The binding site on this DUF4358 domain-containing protein from Bacillota poses a problem of mixed chemistry. Its loops and neighbouring helices present leucines and aromatic rings among polar and charged groups, and any polar group that a binder covers must give up some of its water.

The target sequence is: MIRLKKSRIKKFMAGTLATILIAGALSGCSTKSKETKNVSVKEISKKVVESIDTSNMKKEDGNKLEKLYGIKPEDVEEFTVYSPKSNLKADEIAIIKAKDSNDVDKIKEKIEERIKKQESSFKDYLPDEYFLIEKHVLKTNGNYIFLAISKDAEKAENAFDESIK

The starting design, a helical minibinder of 73 residues, is: SEEAEEALLLLAMELGVEPDEELLEAARRALARLEKKGEEEGISEEEIARRAREKFIRLFRIAYPEEFEEAYQ

Predicted starting complex, target first:
């Protein structure tokens, strides 16, 4: 039952792919971020989803953006949301591009409200999922807001960071 | 685990839902945690059973929120 793991080596054969390290030493990567980057959320989400296992997740539409976060799709420039196929799982990915830098904090606050609701719902009942929610990644970069609740949230964060550079 | 499955199925019939394997496994794990806690703290079997039913009901609410609303409001 256990002997199969070493034959799965293929998925890291891209050795040089390292996407280079997150090394902040890269020049030009500093924070002249005042101006909105023009990387599509579709492209960012493709790289984020490729960096982790999303086989048990589904992509959501604008009705779910509003239902989950209280964010109307017309109030953002672009978004992608993945939620789990099962209500018993807490995995969640959200990538939102605000239309204006002044909207970023409000969008982040609405996502924080979602996280608190999920923590309250899962605490004491589904502790493994609750721990995933506690370890979420929520970050902003320019007009982009990124949320990852996942065992691989750090990998998803790295993919997000690389996609925006 | 057979006893947990049977109790959960009876609760599912009461609530009008059909639990899947994921819910059954979550219920078994919740029961195991509760029984371990009961042994550690000396909780009566009657109280453990009461807490187990509360845990199962809340798991059903998470898994089947619309059906739960119709049954329990």

Two binder helices meet the target. On helix 2, Glu22 contacts target Ser86, Leu88 and Lys89, Leu23 touches target Leu88, Arg29 pairs with target Asp128, and Arg33 rests on target Pro127. On helix 3, Lys55, Arg58 and Leu59 gather around target Tyr125, while Ile62 and Ala63 meet target Leu88. All structures and binding effects here are computed, not measured. Each trial modifies the current lead, initially the starting design.

## Trial 1: L23Q

Once L23Q is in the sequence, predicted affinity is far lower. Binder Leu23 lies against target Leu88, whereas the glutamine variant cannot be placed reliably on the target. A polar amide is probably a poor partner for that leucine, and the edit is dropped.

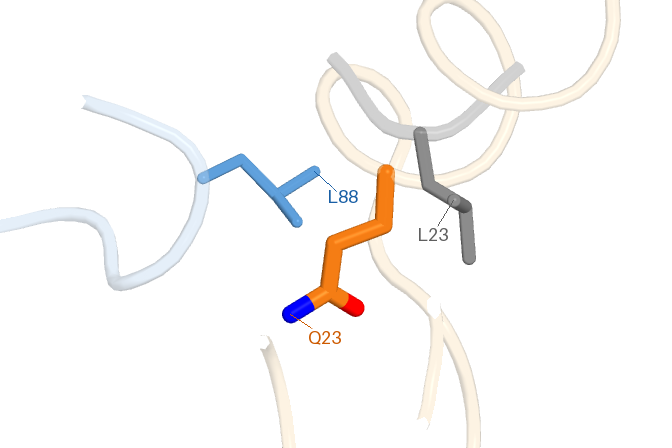
L23Q beside target Leu88, with the old side chain in gray, the new in orange and the target in blue. Here and below, any dashes link polar atoms that lie close in one sampled model; the text counts only contacts that most of the models share.

## Trial 2: A26V

A26V registers a drop in predicted affinity and is set aside. Ala26, on binder helix 2, only grazes target Leu126, and valine yields no dependable bound structure. The space may be too tight for a branched side chain, although so light a contact cannot establish this.

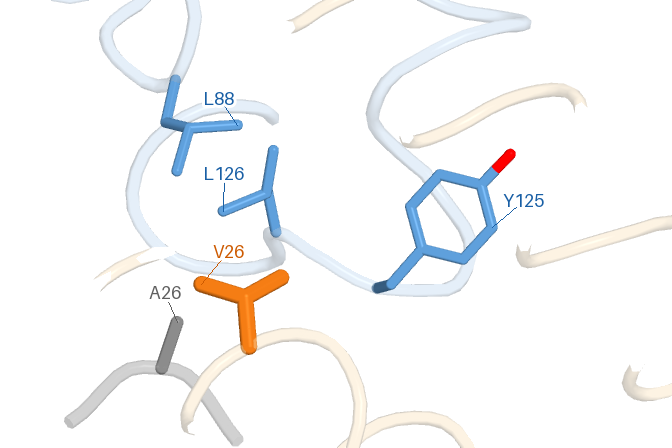
A26V with target Leu88, Tyr125 and Leu126.

## Trial 3: E22M

Should E22M be made, recognition of the target is expected to continue about unaltered. Binder Glu22 hydrogen-bonds to target Ser86, touches Leu88 and forms a salt bridge with Lys89. Methionine lies against all three in a shifted pose, suggesting that packing can compensate for the lost polar bonds. The current lead stands.

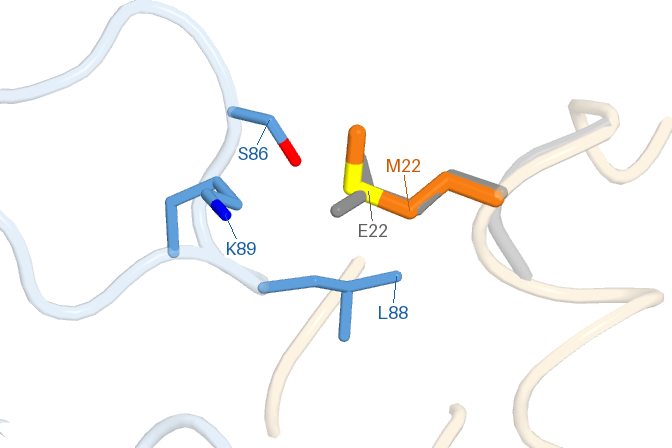
E22M with target Ser86, Leu88 and Lys89, the old binder superposed on the new pose.

## Trial 4: E22S, K55I and A63Y

Together, E22S, K55I and A63Y leave the modelled hold on the target far looser, and none is kept. Besides the Glu22 contacts, the edits put at risk those of binder Lys55, which hydrogen-bonds to the target Asp124 backbone, and binder Ala63, whose backbone bonds to target Asn87. No credible complex emerges. Tyrosine may crowd the target loop, but no single edit can be blamed.

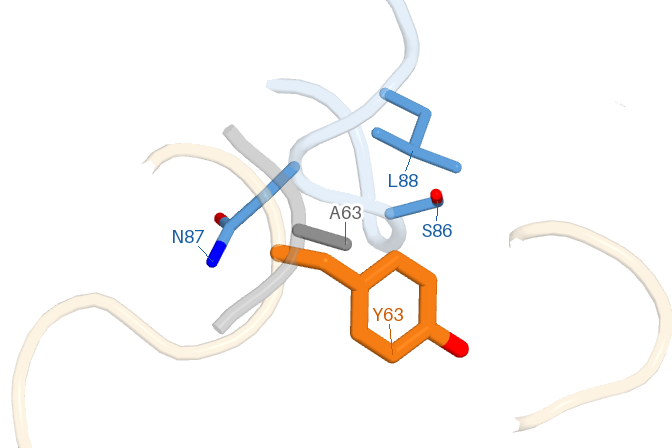
A63Y with target Ser86, Asn87 and Leu88.

## Trial 5: I62L

Introducing I62L leaves computed affinity essentially unchanged. Binder Ile62 touches target Leu88 and Leu126; leucine keeps Leu88 and exchanges Leu126 for Phe122. This nonpolar patch apparently accepts either isomer, and isoleucine stays.

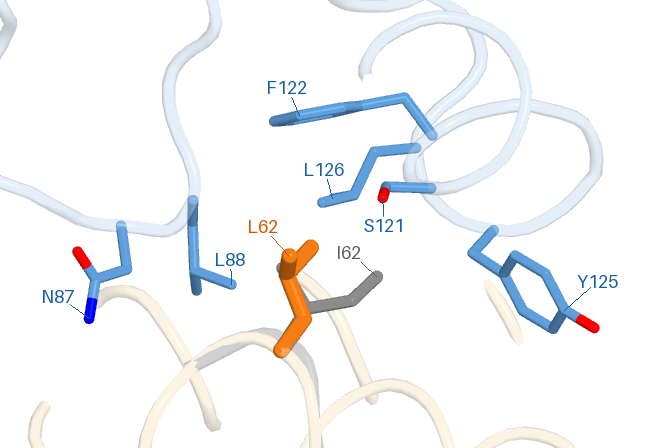
I62L among target Leu88, Phe122, Tyr125 and Leu126.

## Trial 6: E22K

The E22K variant underperforms the current lead in predicted binding and is discarded. Binder Glu22 pairs with target Lys89, but with the charge reversed no trustworthy pose is found. Since neutral methionine is tolerated, repulsion between the lysines is a likelier cause than loss of the salt bridge.

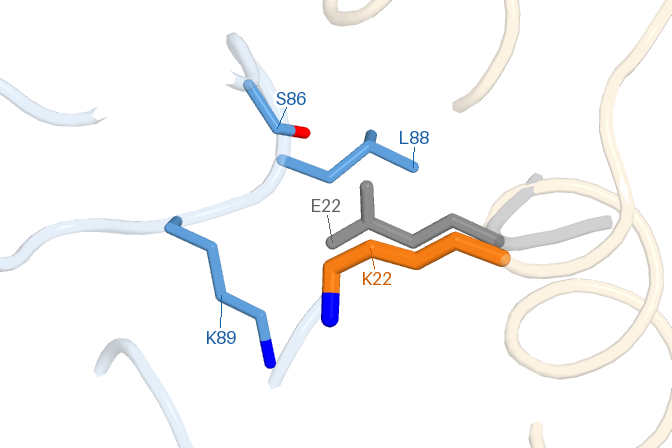
E22K superposed on the earlier pose, with target Ser86, Leu88 and Lys89.

## Trial 7: L59Q

With L59Q in the sequence, affinity is predicted to be lower, so leucine remains. Binder Leu59 sits against target Tyr125 and Leu126, and with glutamine the binding mode becomes uncertain. Burying an amide among these side chains probably costs more in lost hydration than it returns.

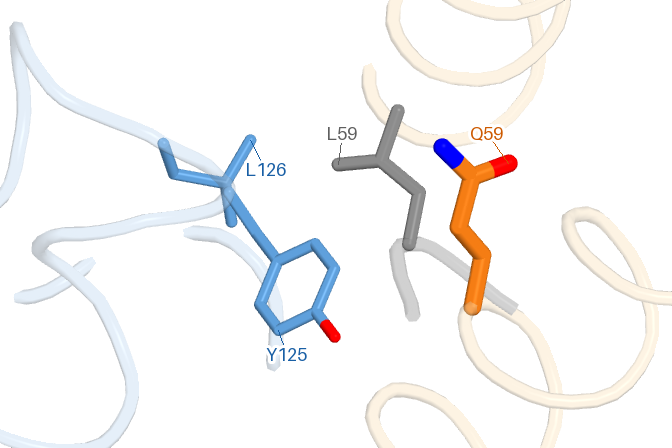
L59Q with target Tyr125 and Leu126.

## Trial 8: R58E

For R58E, predicted affinity reads roughly flat. Binder Arg58 both hydrogen-bonds to target Tyr125 and leans against it, while glutamate keeps only the packing. Neither the bond nor the positive charge appears essential. The edit is not adopted.

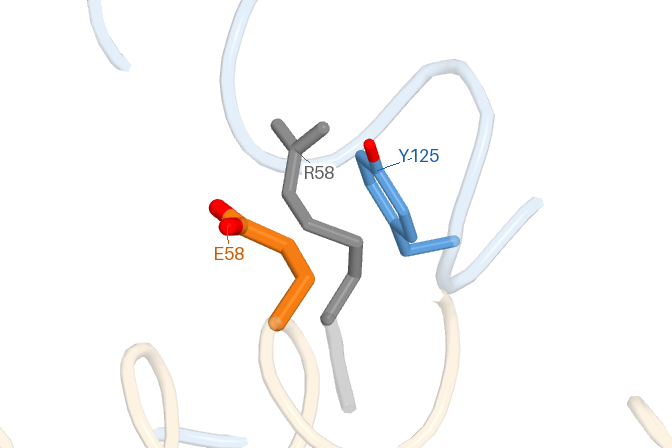
R58E beside target Tyr125.

## Trial 9: R58A, L59F and A63R

Should R58A, L59F and A63R be made, modelled recognition deteriorates sharply. The original residues contact target Tyr125, Leu126, Asn87 and Leu88, and the variant has no reliable placement. Larger side chains at binder positions 59 and 63 may overfill the interface, but the three effects cannot be separated. All are dropped.

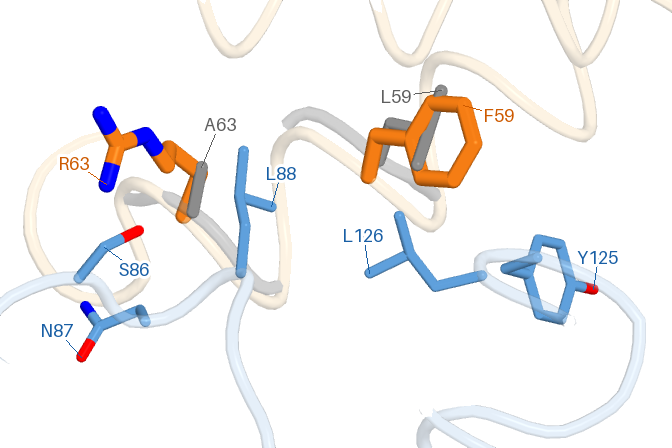
A63R and L59F superposed on the earlier pose, with target Asn87, Leu88, Tyr125 and Leu126.

## Trial 10: K55R

K55R leaves the predicted hold on the target about as it was. Like binder Lys55, arginine touches target Tyr125, but the pose shifts and the hydrogen bond to the target Asp124 backbone disappears. That bond therefore seems dispensable. The current lead is unchanged.

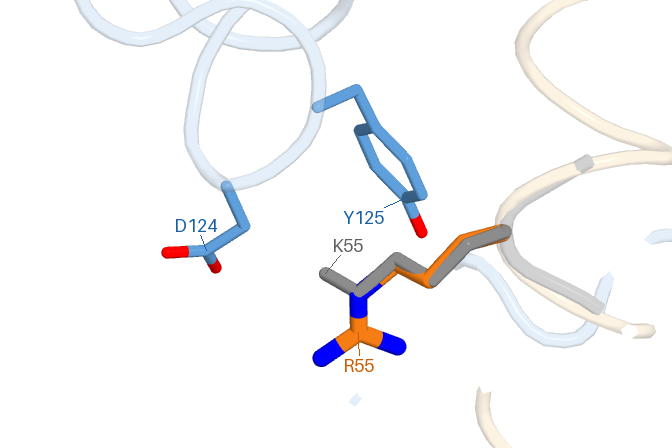
K55R with target Asp124 and Tyr125, the old binder superposed on the new pose.

## Trial 11: L59K, I62V and A63Q

Introducing L59K, I62V and A63Q greatly decreases predicted affinity, and the set is rejected. The original side chains cover target Leu88, Tyr125 and Leu126; their replacements give no convincing complex. A charge at binder position 59 is a plausible cause, given L59Q, though it is not tested alone.

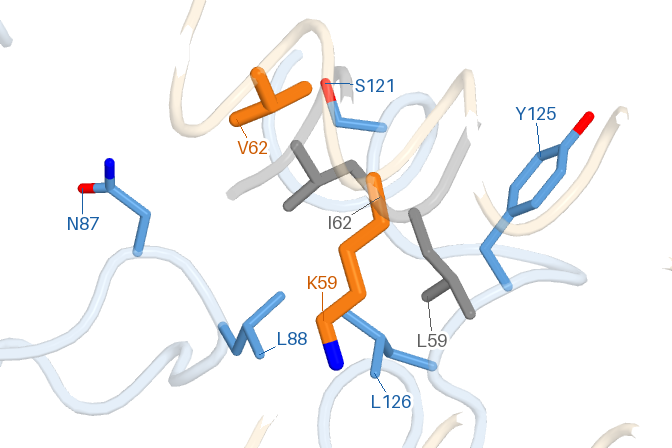
I62V and L59K superposed on the earlier pose, with target Leu88, Tyr125 and Leu126.

## Trial 12: K55I

The K55I variant outperforms the current lead in computed binding and replaces it. Isoleucine gives up the bond to target Asp124 but stays against Tyr125, whose ring probably suits a compact nonpolar neighbour better than lysine or arginine. Elsewhere, binder Arg33 gains a hydrogen bond to the target Tyr125 backbone, and binder Ile62 gains contact with target Ser121 and Phe122. The same edit appears in trial 4, showing how a combination can conceal a useful change.

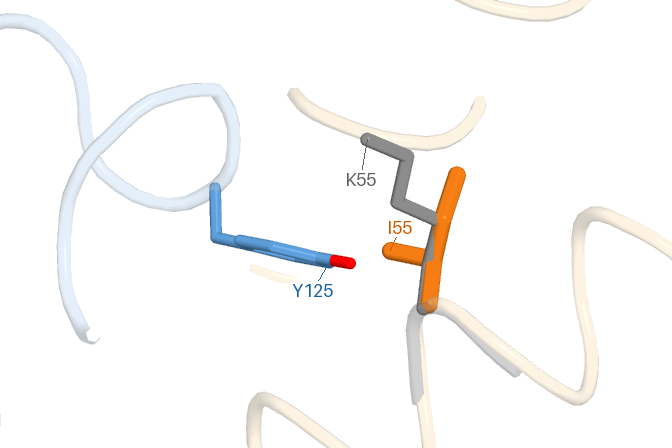
K55I beside target Tyr125, the old binder superposed on the new pose.

## Trial 13: L24A

Once L24A is in place, expected affinity is about the same. Neither leucine nor alanine at this position on binder helix 2 touches the target consistently. Binder Ile62 loses its contact with target Ser121 at no evident cost. The edit is not retained.

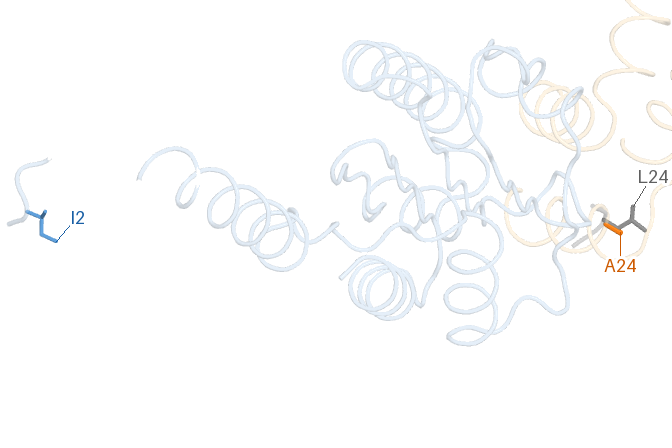
L24A with target Ile2.

## Trial 14: L59D, I62Y and A63Q

L59D, I62Y and A63Q together register a steep fall in predicted affinity. In the current lead, Leu59 meets target Leu126, Ile62 meets target Leu88, Ser121, Phe122 and Leu126, and Ala63 adjoins target Asn87 and Leu88. The variant finds no well-defined pose and is discarded. Added charge and bulk probably disrupt this close packing, in unknown proportions.

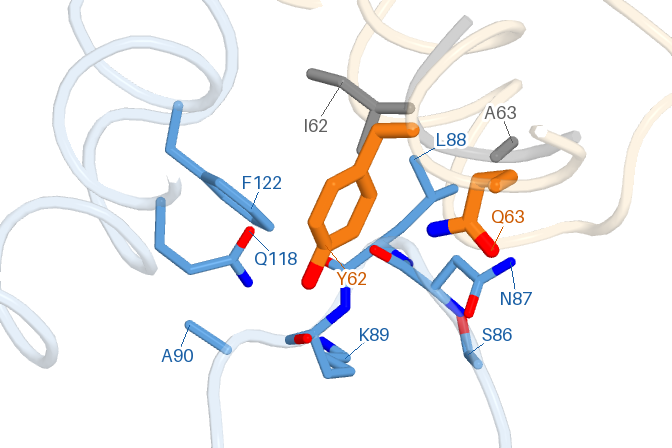
I62Y and A63Q superposed on the earlier pose, with target Asn87, Leu88 and Phe122.

## Trial 15: E22I

Should E22I be made, recognition is predicted to improve, and the edit joins the current lead. Binder Ile22 rests against target Ser86, Leu88 and Lys89 without glutamate's polar bonds. A salt bridge from binder Glu66 to target Lys67 also goes, as does the contact of binder Ile62 with target Ser121. Because methionine gives no gain in an earlier background, isoleucine's stiffer, branched shape may matter as well as its nonpolar character.

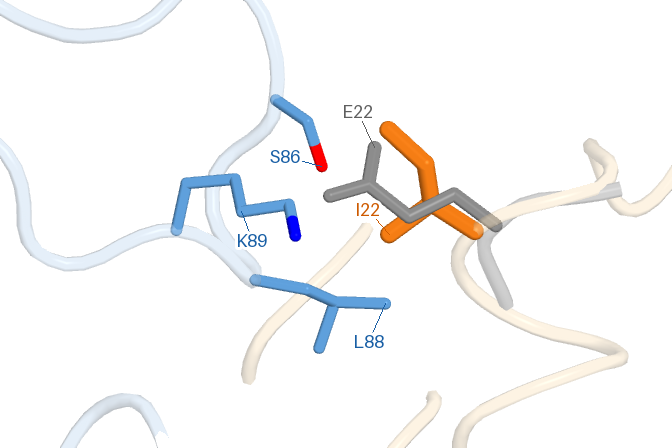
E22I with target Ser86, Leu88 and Lys89, the old binder superposed on the new pose.

## Trial 16: L11I, L23F and E67P

L11I, L23F and E67P leave the modelled hold tighter, and all three are carried forward. Binder Phe23 takes over leucine's contact with target Leu88, and the pose shifts. Binder positions 11, on helix 1, and 67, on helix 4, make no lasting target contact before or after. The ring may cover Leu88 more fully, but the other edits could act through the binder's shape.

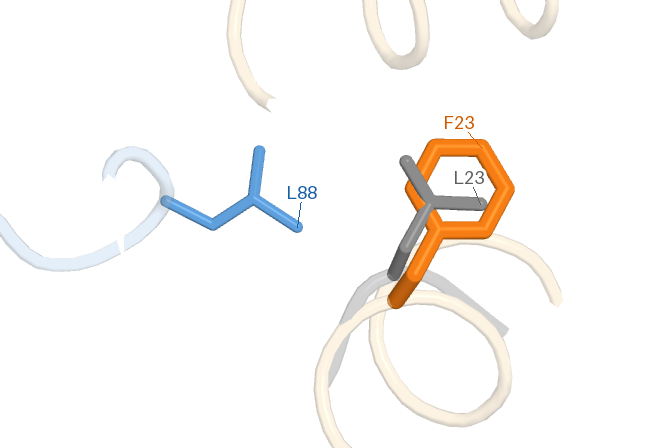
L23F beside target Leu88.

## Trial 17: R58D

Introducing R58D leaves predicted affinity much the same. By now binder Arg58 merely rests on target Tyr125; aspartate keeps that contact and adds a hydrogen bond as the binder repositions. As with R58E, polar bonding here seems to count for little. The current lead stands.

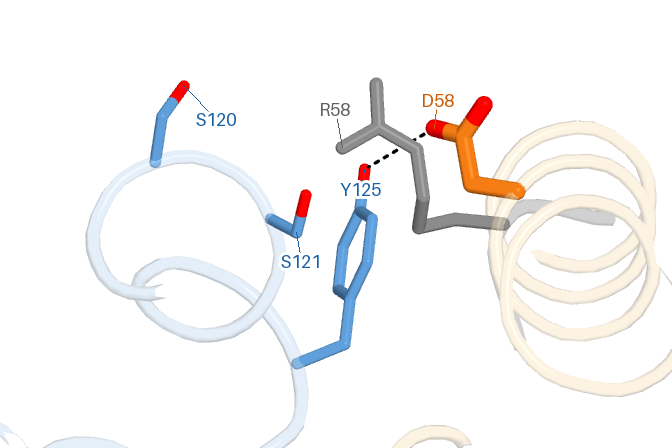
R58D with target Ser120, Ser121 and Tyr125.

## Trial 18: R58V

The R58V variant outperforms the current lead in predicted binding and succeeds it. Valine touches target Tyr125 just as arginine does, so the contacts alone do not explain the gain. The pose moves, and a short nonpolar side chain may fit the ring better than the charged ones tried here.

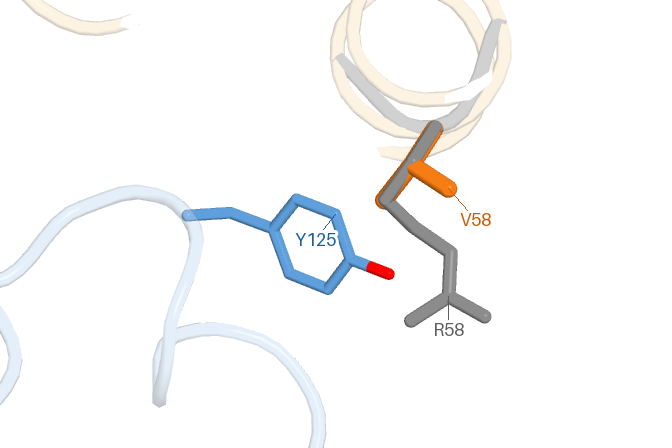
R58V beside target Tyr125, the old binder superposed on the new pose.

## Trial 19: I57V

Once I57V is in the sequence, computed affinity is effectively unchanged. Although the pose shifts, neither residue at this position on binder helix 3 keeps contact with the target, which probably explains the tolerance. Isoleucine stays.

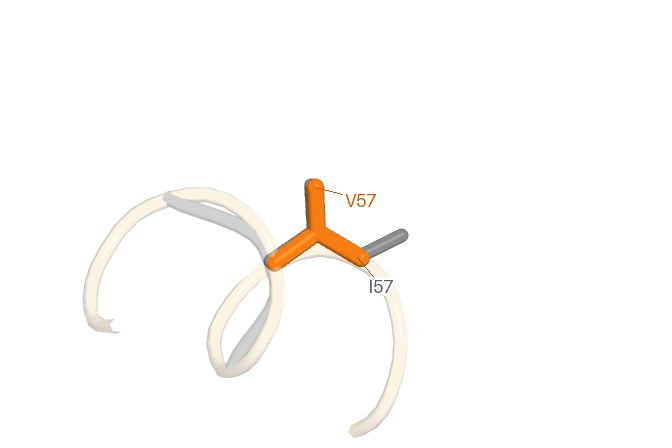
I57V, the old binder superposed on the new pose, with no target residue near enough to draw.

## What this target wants from a binder

The best design comes from trial 18 and carries L11I, E22I, L23F, K55I, R58V and E67P. It is predicted to bind far better than the starting design, through a confidently modelled interface.

Its sequence is: SEEAEEALLLIAMELGVEPDEIFLEAARRALARLEKKGEEEGISEEEIARRAREIFIVLFRIAYPEPFEEAYQ

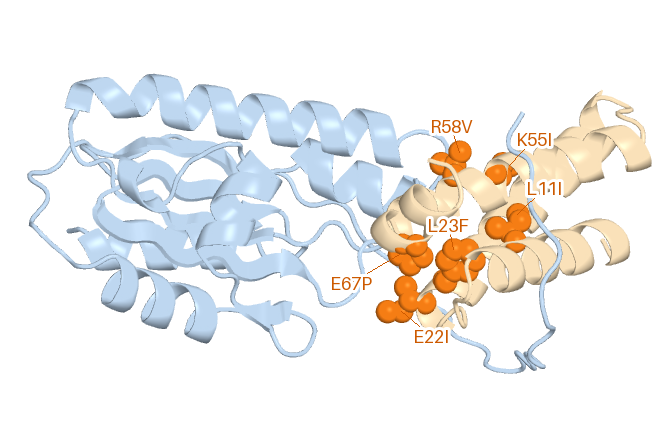
The final complex, with the target in pale blue, the binder in pale orange and side chains that differ from the start as orange spheres.

The predictions favor closely fitted nonpolar cover for two target loops. At the first, binder Ile22 lies against target Ser86 and Lys89, while binder Phe23, Ile62 and Ala63 surround target Leu88, and Ile62 also reaches target Phe122. At the second, the branched binder residues Ile55 and Val58 meet target Tyr125, and binder Leu59 covers target Leu126.

Polar links accompany this packing: binder Arg29 to target Asp128, binder Arg33 to the target Tyr125 backbone, and the binder Ala63 backbone to target Asn87. No trial isolates their contributions.

In the binder, the predictions argue against polar residues at positions 23 and 59, lysine at 22 and valine at 26. They also lean toward keeping position 63 small, although that evidence comes only from combined edits. At positions 22, 55 and 58, they favor compact, branched hydrophobic side chains, even where a hydrogen bond or salt bridge must be given up.